Target, a bacterial TIGR02450 family Trp-rich protein: MDYKKIINSKWTAVNVKNREKHFLVVEKIKKNDPHGILVDYLQIEAVLTKNIYQIPMEQIKDKSKWIVGWKRD

Starting nanobody: QVQLQESGGGLVQAGDSLRLSCTTSGSTSSIKITGWFRQAPGEEREFGASINVYGGTDYADSVKGRFTISRDNAKNTVYLQMNSLKAEDTAVYYCAAGENPYLLTENGYEYWGQGTQVTVSS

Predicted complex (target, then binder):
Amino acid sequence: MDYKKIINSKWTAVNVKNREKHFLVVEKIKKNDPHGILVDYLQIEAVLTKNIYQIPMEQIKDKSKWIVGWKRD
Amino acid sequence: QVQLQESGGGLVQAGDSLRLSCTTSGSTSSIKITGWFRQAPGEEREFGASINVYGGTDYADSVKGRFTISRDNAKNTVYLQMNSLKAEDTAVYYCAAGENPYLLTENGYEYWGQGTQVTVSS
Repeated sequence: MDYKKIINSKWTAVNVKNREKHFLVVEKIKKNDPHGILVDYLQIEAVLTKNIYQIPMEQIKDKSKWIVGWKRD
Repeated sequence: QVQLQESGGGLVQAGDSLRLSCTTSGSTSSIKITGWFRQAPGEEREFGASINVYGGTDYADSVKGRFTISRDNAKNTVYLQMNSLKAEDTAVYYCAAGENPYLLTENGYEYWGQGTQVTVSS
């Protein structure tokens, strides 16, 4: 996936919690991680609940946790 | 379940410092993020600061550089050090906790304290 176009991309959580299955990337920011290293973070919005999470961008690349697109089942 | 208890609020003058404490008890292993929110009279509650189990912190722009959030795991306590206090910092401060370490939005915080009053006189 071309991560330069990640804003507005659609994702499915592999492990669904709080009925939050489908997510939309709403923003990308640079922020220091807990070790002081500047990294990319994504703000992702759960479609059902509207909760927003700020995750390290590398986490969305983990195929055990995230699938590109809004998938059924 | 999880219980949160805030302490350290009070009346101070502008320019003063104050440290709030939030102590958690109960089934605390599920807690992955702790945050401070505040609500001035007649206003909506707003985010102040958060710290997660990985040490990641976040701050509202209005408090960045003046407030510092920290955690003492041995005491199950999260602190909010508030420096250079201003009259607009006057609010009830709420401690809140959630089970997702990456949470940004108030709606996802599952556990809430009763709040502690901070009043900053000019």

The site centres on the target's strand from Asn51 to Pro56, with Lys31, Gln43 and Gln59 nearby. From the nanobody's CDR3, Tyr102 and Leu104 form backbone hydrogen bonds with target Gln54 and Ile52, while Asn100 and Leu103 rest against target Tyr53. From CDR2, Thr57 hydrogen-bonds through its backbone to target Lys31. Each chain is numbered sequentially.

All structures and binding effects described here are computed, not measured. Every change is made in the nanobody and compared with the parent sequence, the best design so far.

Trial 1. What follows from Asp58→Tyr/Tyr102→Phe, in CDR2 and CDR3?

Result: Predicted binding is reduced. In the parent, Asp58 only grazes target Lys31 and Gln54, while Tyr102 lies across Gln54, Ile55 and Pro56 and hydrogen-bonds to Gln59. The variant cannot be placed reliably, and this trial cannot separate the two changes.

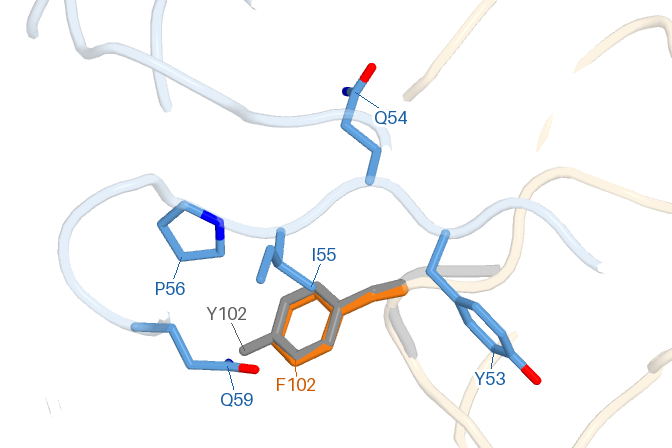
Tyr102→Phe beside target Tyr53 to Pro56 and Gln59, with the old side chain gray, the new one orange and target residues blue. Only one of the repeated predictions is pictured each time, with dashes for its possible hydrogen bonds; the discussion ignores those that don't recur across predictions.

Trial 2. How does Gly56→Val in CDR2 fare?

Result: It is expected to enhance affinity. Glycine scarcely reaches target Pro34, whereas valine sits against its ring, and binder Asp58 gains a hydrogen bond to target Gln54. The added nonpolar contact plausibly steadies CDR2. Val56 joins the parent sequence.

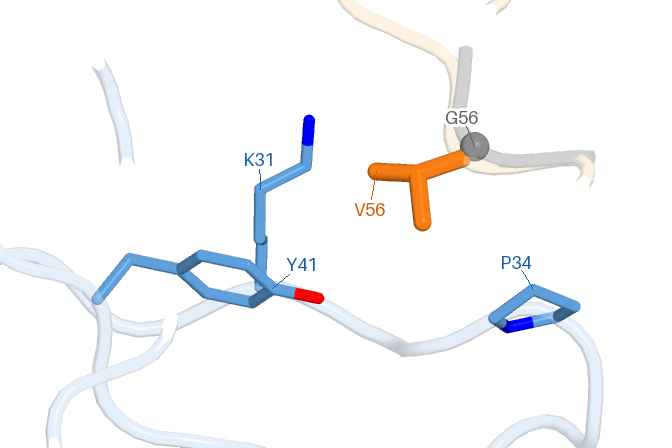
Gly56→Val with target Lys31, Pro34 and Tyr41.

Trial 3. What does Tyr102→Gly/Gly108→Pro do in CDR3?

Result: The variant is predicted to bind far more weakly, and no dependable pose emerges. Glycine removes the ring that covers target Gln54 to Pro56. Proline restricts the backbone where Gly108 brushes target Asn51. Either or both could be responsible.

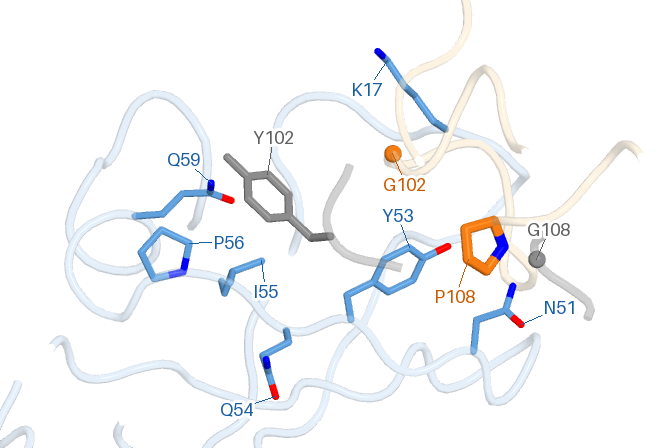
Tyr102→Gly/Gly108→Pro laid onto the parent's pose, with target Asn51, Tyr53 to Pro56 and Gln59.

Trial 4. What about Gly108→Tyr alone?

Result: Predicted binding is greatly reduced. Gly108 has only a light contact with target Asn51, yet with tyrosine the binder's placement becomes uncertain. The position may lack room, or the loop may need a backbone shape that glycine adopts easily.

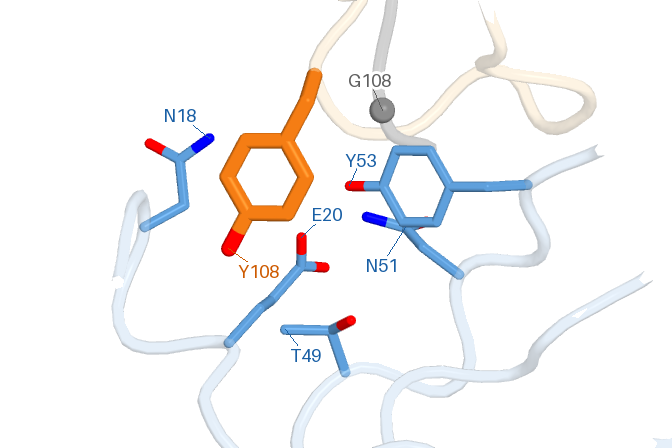
Gly108→Tyr with target Glu20, Thr49, Asn51 and Tyr53.

Trial 5. What is the effect of Leu104→Tyr in CDR3?

Result: This change is expected to reduce affinity. Leu104 nestles among target Gln43, Ile52, Tyr53 and Gln54 and pairs its backbone with Ile52. The tyrosine variant has no trustworthy pose, perhaps because a long, rigid ring fits this spot poorly.

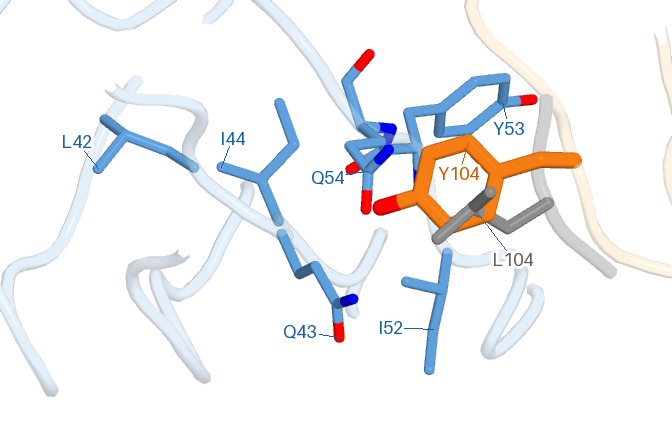
Leu104→Tyr laid onto the parent's pose, with target Gln43, Ile52, Tyr53 and Gln54.

Trial 6. What happens with Asp58→Arg?

Result: Predicted binding is essentially unchanged. Asp58 forms a salt bridge with target Lys31 and a hydrogen bond with Gln54, while arginine merely skims Lys31. Reversing the charge might seem costly, so the tie suggests that these bonds are dispensable. The parent keeps Asp58.

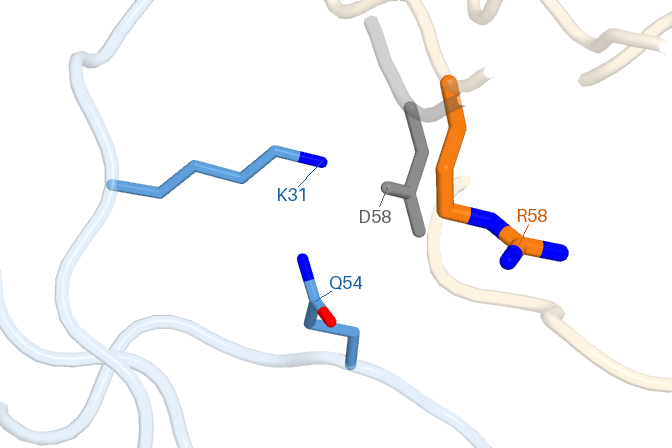
Asp58→Arg with target Lys31 and Gln54.

Trial 7. How does Thr105→Asp in CDR3 compare with the parent?

Result: Much weaker binding is predicted, with no settled pose. Thr105 hydrogen-bonds to target Asn51 and the backbone of Ile52, and also leans on Ile52. Aspartate lacks threonine's hydroxyl donor and methyl group and brings a charge, so it probably cannot fill this mixed polar and nonpolar role.

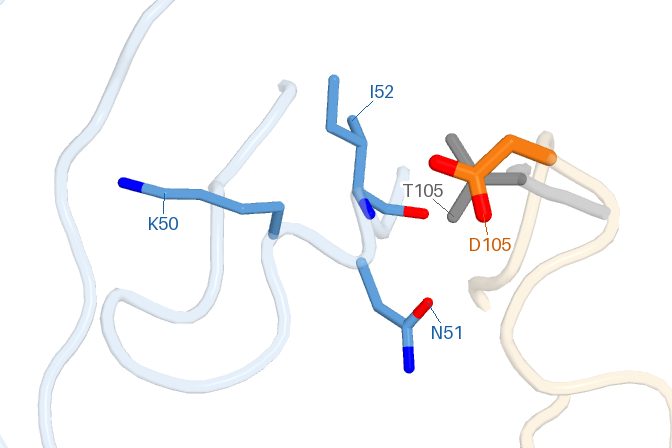
Thr105→Asp laid onto the parent's pose, with target Lys50, Asn51 and Ile52.

Trial 8. What comes of Asn52→Leu in the binder's CDR2?

Result: It is expected to reduce affinity sharply, and the complex cannot be modelled with confidence. Binder Asn52 has no lasting contact with the target, so the contacts do not explain this. It may help shape CDR2.

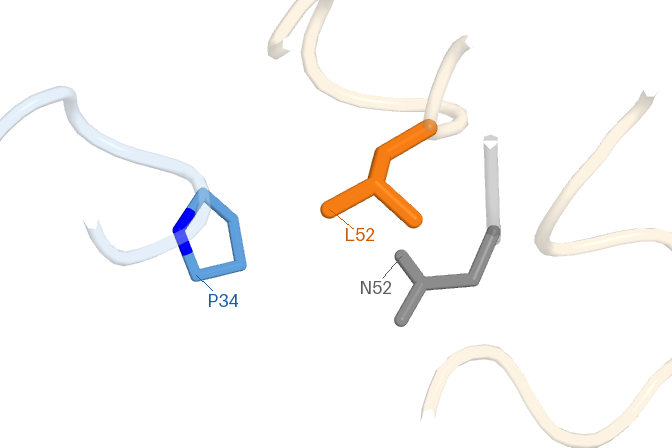
Asn52→Leu with target Pro34.

Trial 9. How does Asp58→Glu fare?

Result: Predicted binding is improved. Glutamate keeps both the salt bridge to target Lys31 and the hydrogen bond to Gln54. Its extra methylene may ease the reach, though the contacts themselves show no reason for the gain. Glu58 is carried forward alongside Val56.

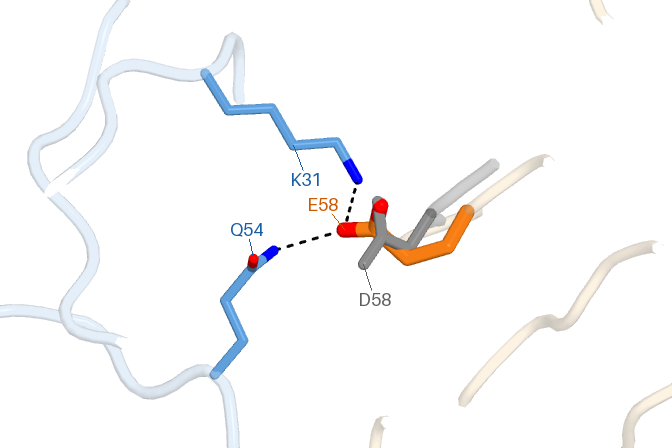
Asp58→Glu with target Lys31 and Gln54.

Trial 10. What does Gly108→Asp do?

Result: The design is predicted to bind much more weakly. In the current parent, the Gly108 backbone hydrogen-bonds to target Asn51, whereas the variant finds no convincing placement. Aspartate is much smaller than tyrosine and chemically unlike it, which suggests that having a side chain here is itself the difficulty.

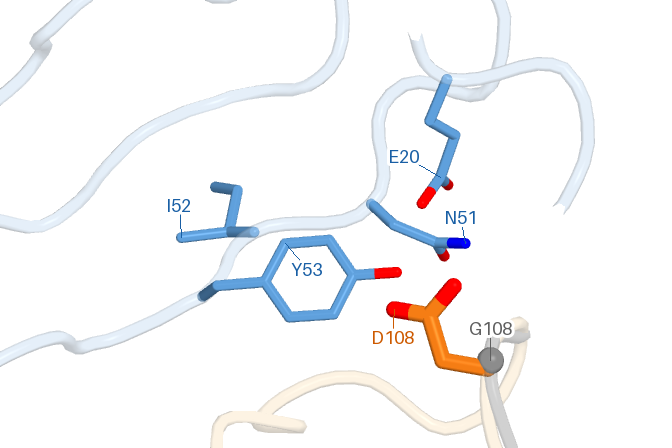
Gly108→Asp laid onto the parent's pose, with target Glu20 and Asn51 to Tyr53.

Trial 11. What is the effect of Tyr102→Phe on its own?

Result: Predicted binding is reduced. Phenylalanine retains the packing along target Tyr53 to Pro56 and the backbone bond to Gln54, so the contacts leave the loss unexplained. The missing hydroxyl may matter: Tyr102 hydrogen-bonds to target Gln59 in the starting design, although not in this parent.

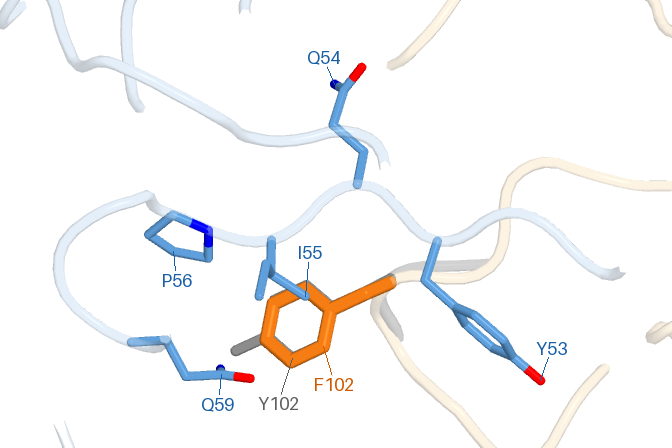
Tyr102→Phe with target Tyr53 to Pro56 and Gln59.

Trial 12. And Gly108→His?

Result: A large drop in affinity is expected. No reliable pose replaces the one in which Gly108 bonds to target Asn51. Histidine thus behaves like tyrosine and aspartate, consistent with a need for glycine's small size or backbone freedom.

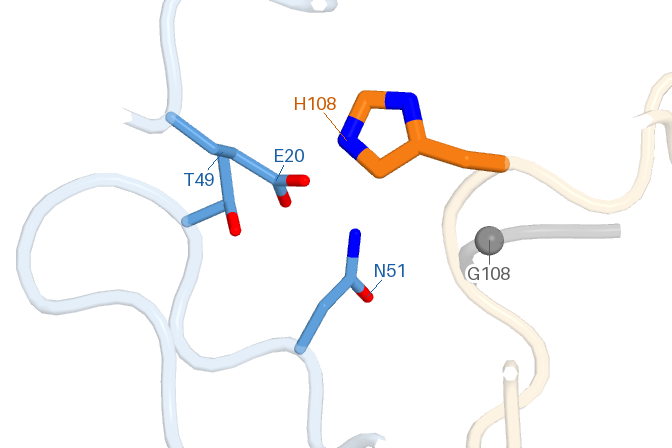
Gly108→His with target Glu20, Thr49 and Asn51.

Trial 13. What follows from Val56→Ile?

Result: Predicted binding stays about the same. Isoleucine meets target Pro34 as valine does, while binder Tyr102 loses its contact with target Tyr53. Either branched side chain seems sufficient to cover the proline. Val56 remains.

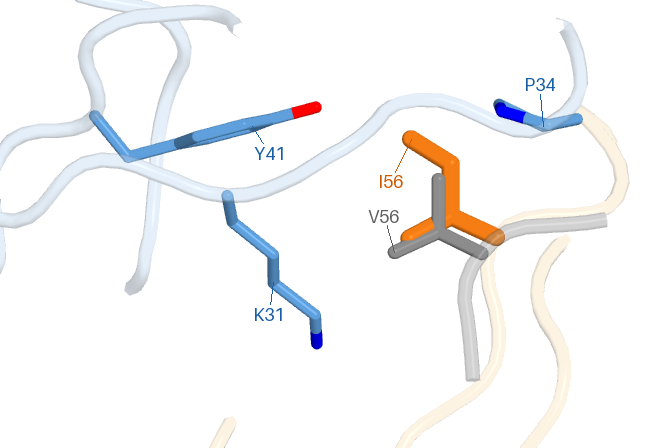
Val56→Ile with target Lys31, Pro34 and Tyr41.

Trial 14. What happens with Asn107→Ser in CDR3?

Result: Expected affinity is little changed. Asn107 hydrogen-bonds to target Asn51 and the backbone of Thr49. Serine keeps only the Asn51 bond, and binder Thr105 gains packing against Asn51. The Thr49 bond appears expendable or compensated. The parent keeps Asn107.

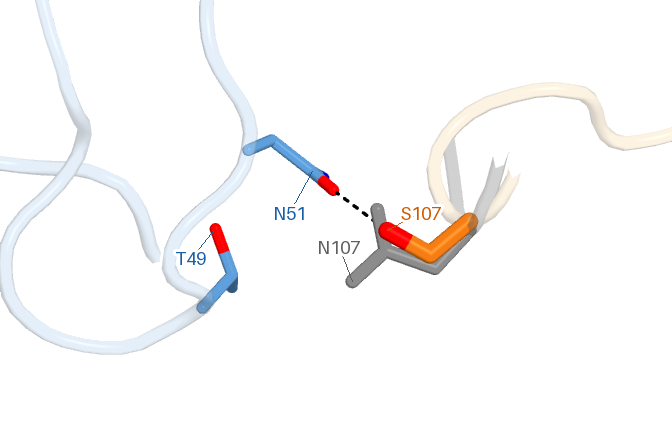
Asn107→Ser with target Thr49 and Asn51.

Trial 15. How does Tyr102→Ile compare?

Result: Predicted binding is strongly reduced, and the pose is no longer well defined. Tyrosine spreads over target Tyr53 to Pro56, a stretch that a short, branched side chain probably cannot cover. Phenylalanine's milder penalty also points to the value of a flat ring.

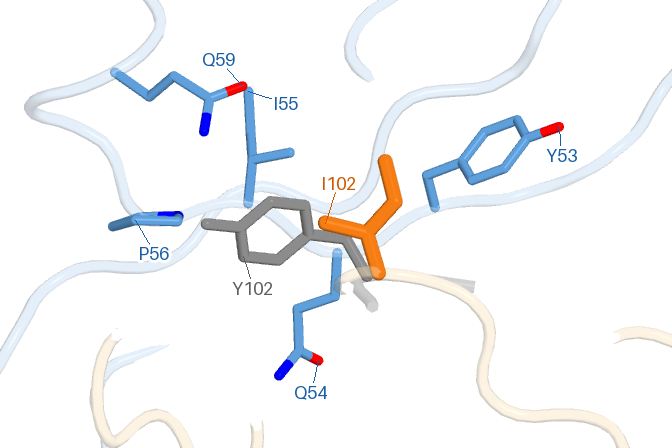
Tyr102→Ile with target Tyr53 to Pro56 and Gln59.

Trial 16. What does Glu58→Asn/Leu103→Val do?

Result: This variant is predicted to bind more tightly. Asn58 trades the salt bridge for a neutral hydrogen bond to target Lys31 and still bonds to Gln54. Val103 rests on target Tyr53 as leucine does, and binder Gly108 loses its bond to Asn51. The contacts offer no clear cause, and neither change can be credited alone. Both are kept.

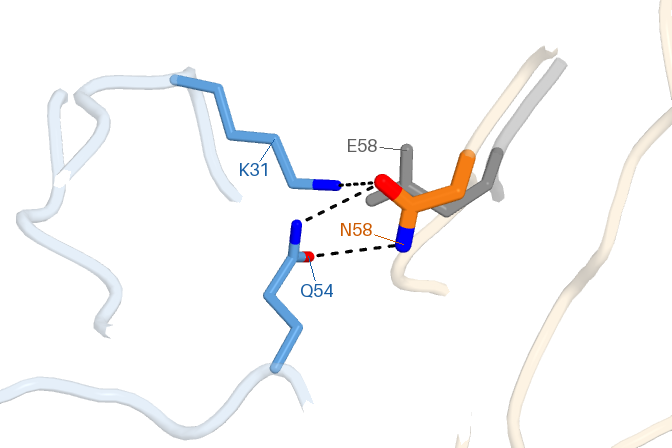
Glu58→Asn with target Lys31 and Gln54.

The best design overall differs from the start by Gly56→Val/Asp58→Asn/Leu103→Val. It is predicted to bind far more tightly than the starting nanobody, with moderate confidence in the modelled interface.

Final sequence: QVQLQESGGGLVQAGDSLRLSCTTSGSTSSIKITGWFRQAPGEEREFGASINVYGVTNYADSVKGRFTISRDNAKNTVYLQMNSLKAEDTAVYYCAAGENPYVLTENGYEYWGQGTQVTVSS

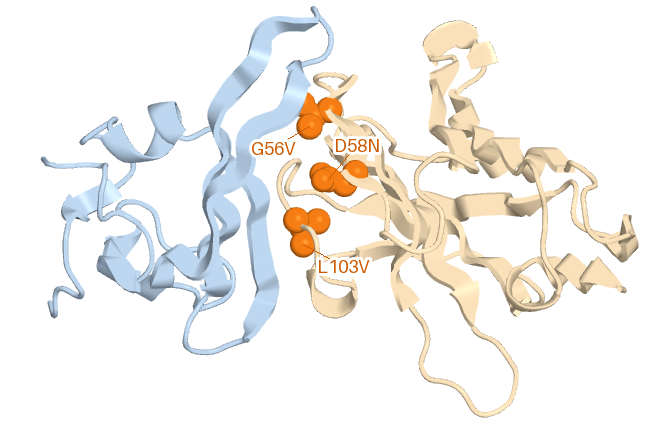
The whole final complex, with the target pale blue, the binder pale orange and side chains that differ from the start as orange spheres.

The predictions favor a CDR3 that follows the target's Asn51–Pro56 strand and pairs with its backbone through binder positions 102 and 104. They favor tyrosine at 102 to cover that strand, leucine at 104 beside target Gln43 and Ile52, and threonine at 105 to bond with Asn51 and Ile52. Position 103 accepts an aliphatic side chain against target Tyr53, and 107 accepts asparagine or serine.

In CDR2, the predictions favor valine or isoleucine at 56 against target Pro34. At 58, the best designs use glutamate or asparagine to reach target Lys31 and Gln54, and a negative charge appears optional.

The changes to avoid, on these predictions, are replacing Gly108 or Tyr102, enlarging Leu104 to tyrosine, putting aspartate at 105, and putting leucine at binder position 52, even though its asparagine makes no steady contact with the target.